The target is a gamma-glutamylcyclotransferase family protein from Pancrustacea, possibly a single domain of it, with the sequence: MFVFVYGTLKFGEPNHHWLTDPAHGFAKFVGEGTTKQLYPLVIASKYNIPFLLDSPRTGKHIRGEVYEIDDKMLANLDILEEYPKLYTRREEEIDLHCDNEGTSRVVQAVAYFLSNFQPTLLERPHLDCYQSEGTHNLPYIASEDDLADAKDI

The starting design is a helical minibinder of 63 residues: NEREELLRRAAALAERLAAAPDSAVIRDIRLMDSEVSQLGQRGSKDAPEILKYLETIYKNYKQ

Here is the predicted structure of the unmutated complex.
Amino acid sequence: MFVFVYGTLKFGEPNHHWLTDPAHGFAKFVGEGTTKQLYPLVIASKYNIPFLLDSPRTGKHIRGEVYEIDDKMLANLDILEEYPKLYTRREEEIDLHCDNEGTSRVVQAVAYFLSNFQPTLLERPHLDCYQSEGTHNLPYIASEDDLADAKDI
Amino acid sequence: NEREELLRRAAALAERLAAAPDSAVIRDIRLMDSEVSQLGQRGSKDAPEILKYLETIYKNYKQ
Repeated sequence: MFVFVYGTLKFGEPNHHWLTDPAHGFAKFVGEGTTKQLYPLVIASKYNIPFLLDSPRTGKHIRGEVYEIDDKMLANLDILEEYPKLYTRREEEIDLHCDNEGTSRVVQAVAYFLSNFQPTLLERPHLDCYQSEGTHNLPYIASEDDLADAKDI
Repeated sequence: NEREELLRRAAALAERLAAAPDSAVIRDIRLMDSEVSQLGQRGSKDAPEILKYLETIYKNYKQ
């Protein structure tokens, strides 16, 4: 099965090690991709977490990475993302950009969404690509010991 | 040995990235990250060090 990651799980981002740790299961990089649907991607909470808001047809086509994963990895990603308590997830169409020039394909990949959020989050800048140390002056703050507070989102 | 070969391959990618940064080099780094991760799943004790090195190469470039 495929997963689409757009935030801290991407290569070079703070939580990528969840995908590479052999204790978590199997993950293999497939390629970069972009969501076919528009979504708001915003940085929020006191931990500067990237949230993909479950508000289709608003925002931007989101750039990210597709990995092939097994069921064990999915279970461990559900733990990290606090599914179903914090995030929801579903398959999304991803325009996968292949390494071979002139070929691309649409794949179905699981993505995690924030579905219950205060509408004021929609007023934050809508990104098309997340970087934890980007130009947005909102560096990611590790939250392994703490979960995002529902009132902050 | 395996560790030295992996380090040499990662260093070559770092040199390519510094000399001519493009999407092909970044993709090759991500592919090596996936390859080394699979080696770790099969019991390679060198994999964690190499994975950290590959991410360090990328982060230093992005600065």

The site on the target comprises the strand residues K28, F29, V30, E32, R63, E65 and Y67, the helical residues H16, T20 and P22, and the loop residues F11, G12, D21, D99 and E133. All structures and binding outcomes here are computed predictions, and none has been measured in the laboratory. Each mutant is made from the best design so far, called the template, and compared with it. The first template is the starting design, which has no reliable placement on the target.

The first mutant carries K59R, in the binder's third helix, where K59 has no assignable partner. Introduced into the template, the replacement produces no net change in predicted binding. The binder's position remains uncertain, and exchanging one long, positive side chain for another probably offers the target little that is new.

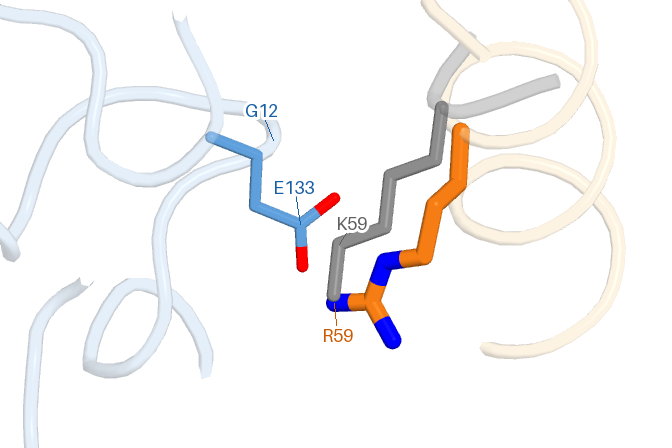
K59R near target G12 and E133, with the old side chain in gray, the new one in orange and target residues in blue. Each close-up shows one of several predicted models, with close polar atoms joined by dashes; a bond that most other predictions lack is treated as absent in the text.

Q38W/E55Y puts aromatic rings in place of polar side chains in the binder's second and third helices, neither with known contacts. As far as predicted binding goes, the pair is detrimental. No dependable complex emerges, so there are no contacts to explain the loss.

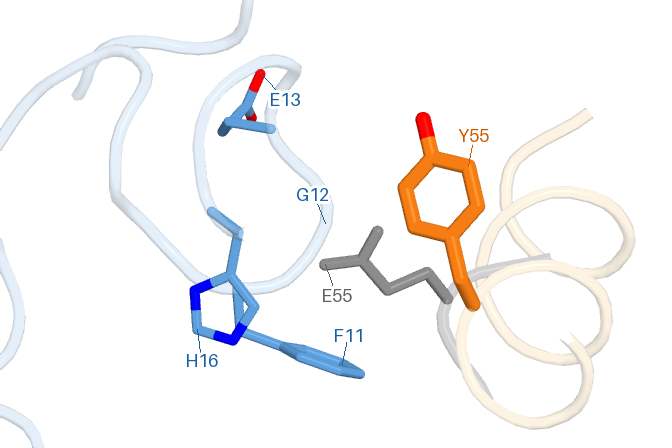
E55Y with target F11, G12, E13 and H16.

R27K shortens a basic side chain in the second helix, again one without a defined partner. It yields a binder expected to grip the target about as firmly as the template does. The charge is conserved, and the binder still finds no settled position.

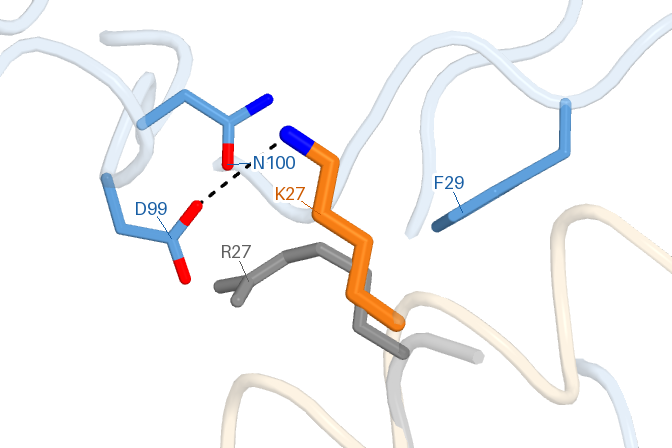
R27K with target F29, D99 and N100.

R30F exchanges another unassigned arginine, a turn further along that helix, for phenylalanine. With the template as the baseline, it greatly raises predicted affinity. A defined complex now appears, with F30 lying against target F11, F29, E32 and E65. The ring probably anchors the helix by burying itself between the target's phenylalanines and the nonpolar stems of its glutamates. This mutant becomes the template.

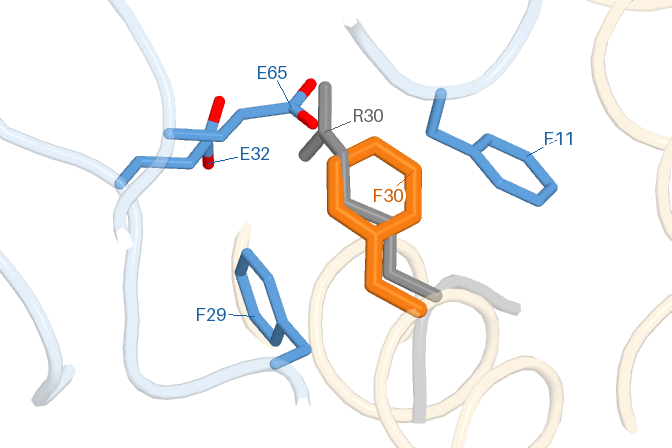
R30F with target F11, F29, E32 and E65.

A24L enlarges a residue near the start of the second helix that only grazes target N100. Introduced into the template, it produces a loss in predicted binding. L24 finds no lasting partner, and the binder shifts. Its S23 backbone gains a hydrogen bond to target D99, I26 meets target F29 and F30 reaches target Y67, while F30, L31 and S34 leave target E32, F29 and K28, respectively. The leucine may disturb the fit without contributing a contact of its own, and A24 stays.

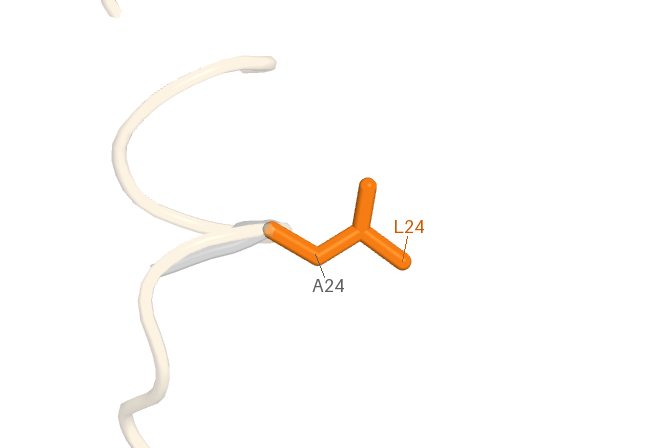
A24L, with the old binder superimposed on the new pose and no target residue near enough to draw.

L51P/K62E alters two third-helix residues at the fringe of the interface, where L51 brushes target T20 and K62 brushes target Q131. For predicted binding, the combination is severely detrimental. The binder can no longer be placed with confidence. Proline lacks the backbone NH that a helix needs, and glutamate reverses a charge facing a rather acidic surface, so either could be responsible.

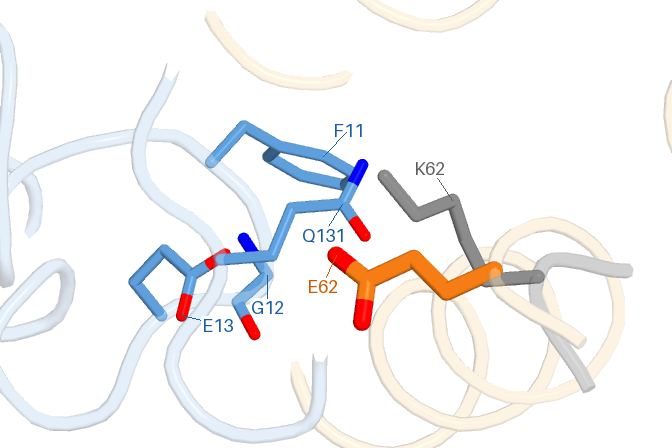
K62E, with the mutant superimposed on the template's pose, beside target F11, G12, E13 and Q131.

D33Y replaces a second-helix aspartate that rests against target F11 and hydrogen-bonds to target H16. It yields a binder predicted to grip more firmly than the template. The tyrosine lies against both F11 and H16, and the binder moves. Its S23 backbone bonds to target D99, D22 approaches that same acid, and I26 meets target F29. Meanwhile F30, L31 and S34 leave target E32, F29 and K28, respectively. A similar rearrangement accompanied the loss with A24L, so the gain more likely comes from setting a ring against the target's rings than from the movement itself. D33Y is carried forward.

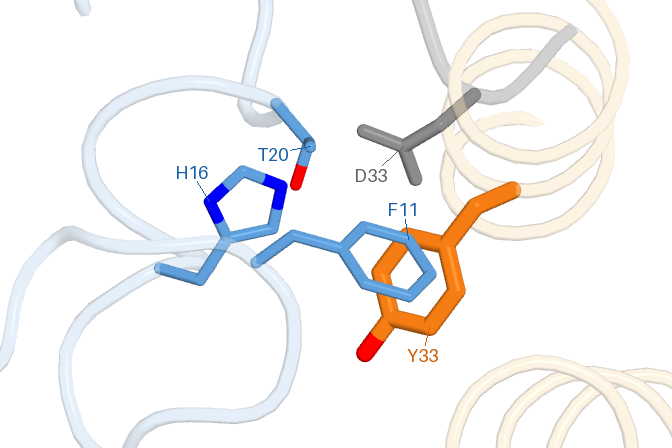
D33Y with target F11, H16 and T20.

D22K reverses the charge of a binder loop residue that sits close to the like-charged D99 of the target. Measured against the template in the model, it lowers affinity. K22 only skims D99 and forms no salt bridge, and the contacts do not explain why removing an apparent repulsion costs binding. One possibility is that aspartate stabilizes the start of the second helix, as it often does in proteins. D22 is retained.

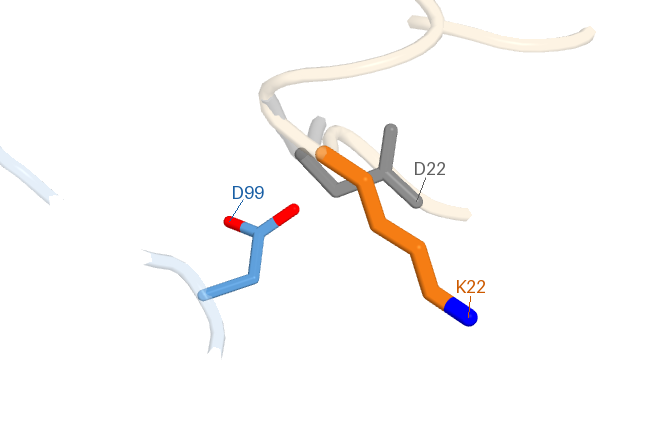
D22K with target D99.

L31D puts an acid in place of a second-helix leucine that has had no stable target partner since the binder shifted. Introduced into the template, it produces a gain in predicted binding. D31 forms a salt bridge with target K28, which probably turns an idle hydrophobic position into a useful charged one. This mutant is the new template.

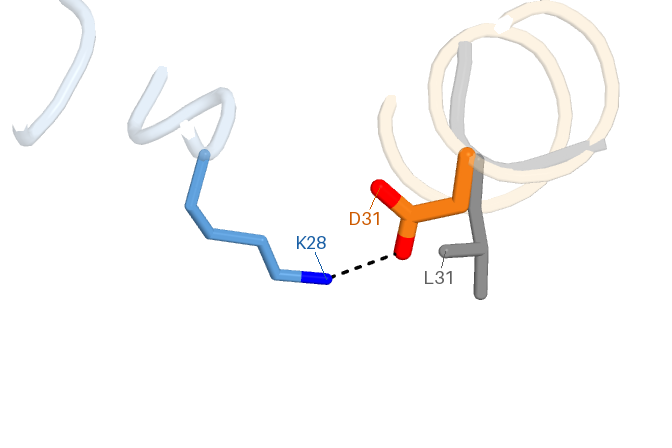
L31D with target K28.

F30R/Y33L changes two aromatic residues of the second helix. In the template, F30 touches target F11, F29 and E65, and Y33 touches target F11, H16 and T20. As far as predicted binding goes, the pair is highly detrimental. The complex loses its defined arrangement. This agrees with the earlier designs bearing R30, none of which settled on the target, although the share due to Y33L cannot be separated.

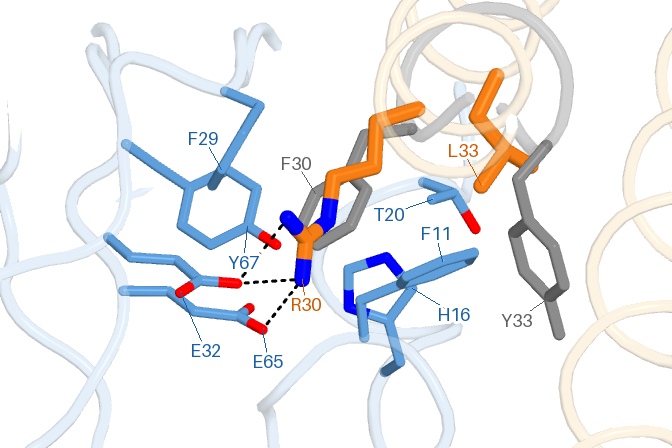
F30R/Y33L with target F11, H16, T20, F29, E32, E65 and Y67.

D31E/S37L lengthens the binder acid paired with target K28 and enlarges a serine, further along the helix, that lightly touches target T20. It yields a binder expected to grip far less firmly than the template. E31 holds no steady contact, so the salt bridge is gone. L37 presses against target H17 and T20, while binder Q41 parts from target D21. The glutamate may have the wrong reach, or the leucine may prop the helix away from the surface, and this mutant cannot distinguish the two.

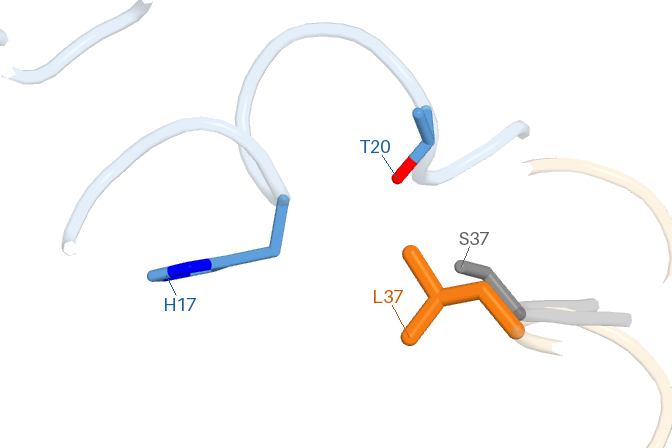
S37L with target H17 and T20.

S23R/I29A changes two residues early in the second helix. S23 hydrogen-bonds to target D99 through both backbone and side chain, and I29 makes slight contact with target F11. Relative to the template, the pair sharply lowers predicted affinity. No trustworthy placement remains. Arginine may be unable to reproduce the close bonding of serine despite its complementary charge, and alanine may remove support within the binder. Neither effect is isolated.

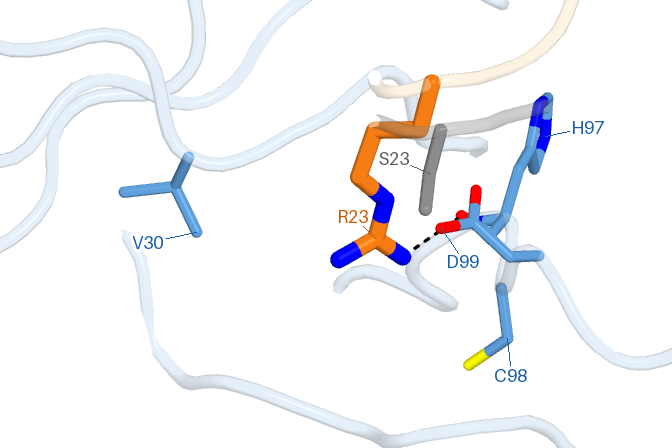
S23R with target V30, H97, C98 and D99.

Y33H/Q41L substitutes a smaller ring for the tyrosine that touches target F11, H16 and T20, and a leucine for the second-helix glutamine that lies against target D21. Introduced into the template, the pair produces a gain in predicted binding. H33 keeps only the F11 contact, and L41 stays against D21. In the third helix, E55 gains contact with target F11, while K59 loses its packing and hydrogen bond with target G12. The smaller ring may let the helices settle differently around F11, or leucine may favor the helix and pack better, but neither replacement can be credited alone. Both enter the template.

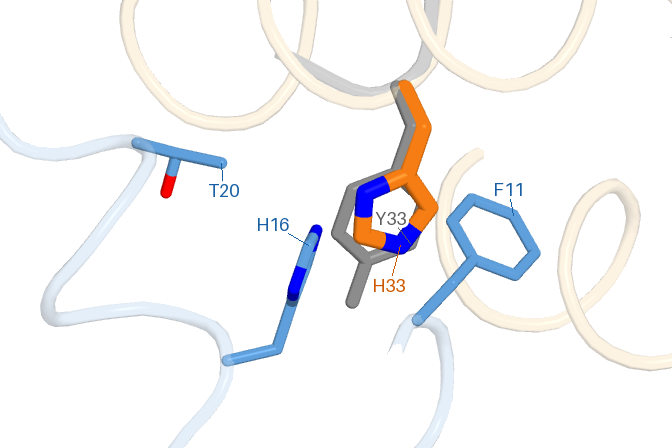
Y33H with target F11, H16 and T20.

S37A removes the hydroxyl from the binder serine at the edge of target T20. As far as predicted binding goes, it is neutral. Alanine makes the same glancing contact, suggesting that the hydroxyl contributes little and that either small residue will serve. The template keeps S37.

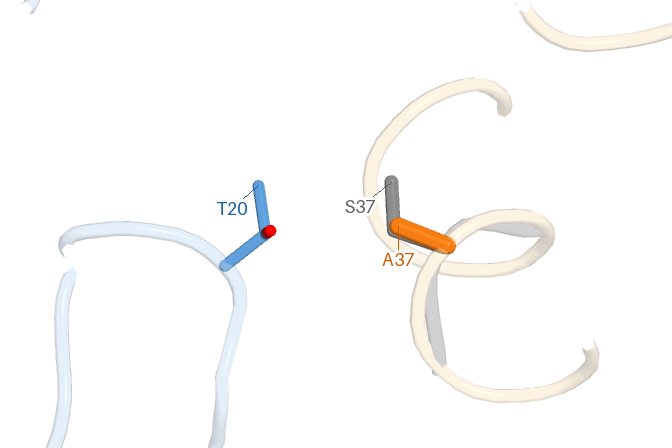
S37A with target T20.

E55I makes a hydrophobic residue of the third-helix glutamate that rests on target F11 and G12. It yields a binder predicted to grip about as firmly as the template. I55 keeps the same partners, and binder K59 regains contact with target G12 and forms a salt bridge with target E13. These additions bring no evident benefit, and position 55 appears to accept either chemistry. E55 stays.

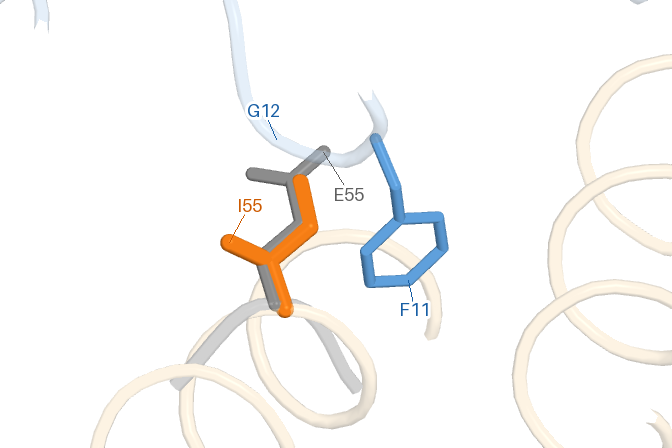
E55I with target F11 and G12.

F30P places proline in the second helix, where the phenylalanine contacts target F11, F29 and E65. With the template as the baseline, it greatly lowers predicted affinity. P30 still touches F11 and F29 but no longer reaches E65. Binder I26 leaves target F29, Q38 loses a hydrogen bond to the backbone of target T20, and D22 moves away from target D99. New packing by binder I29 and K62, against target F11 and E32 respectively, does not compensate. Proline probably both buries less surface and distorts the helix.

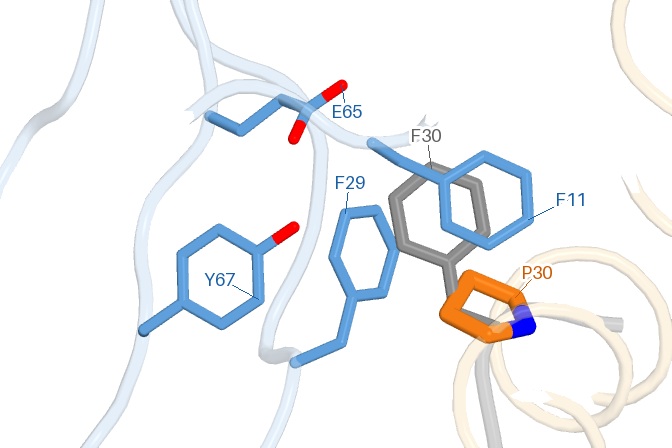
F30P with target F11, F29, E65 and Y67.

The best design overall is the Y33H/Q41L mutant, which differs from the start by R30F/L31D/D33H/Q41L. It is predicted to bind far better than the starting design, with a confidently modelled interface. Its sequence is: NEREELLRRAAALAERLAAAPDSAVIRDIFDMHSEVSQLGLRGSKDAPEILKYLETIYKNYKQ

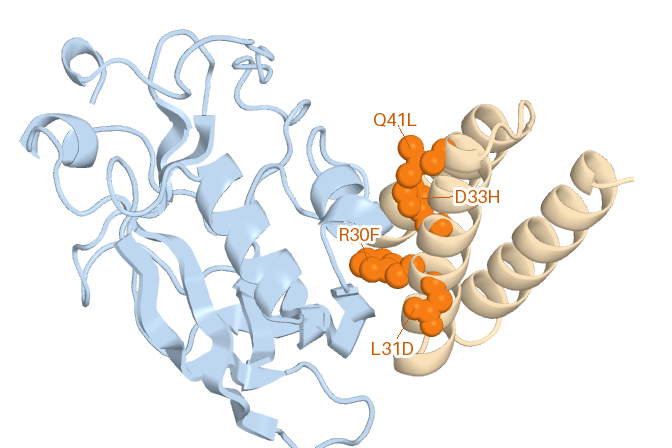
The final complex, with the target in pale blue, the binder in pale orange and side chains that differ from the start as orange spheres.

For this target, the predictions favor an intact helix presenting phenylalanine at binder position 30 to target F11 and F29. A ring at 33 also suits F11, whether tyrosine or, in the company of L41 against target D21, histidine. Aspartate at 31 is favored for pairing with target K28. Position 37 accepts serine or alanine, and 55 accepts glutamate or isoleucine.

Around this core, the modelled interface has binder S23 bonded to target D99, I26 and R27 against target F29, Q38 bonded to the backbone of target T20, and Y58 and K62 engaging target E32, although their individual contributions are not established. The predictions argue against arginine or proline at 30, leucine at 24 and lysine at 22, even though lysine looks like the natural partner for D99. They also disfavor L51P/K62E, D31E/S37L and S23R/I29A, which are known only as pairs but together counsel care with helix geometry and with small residues that make close polar contacts.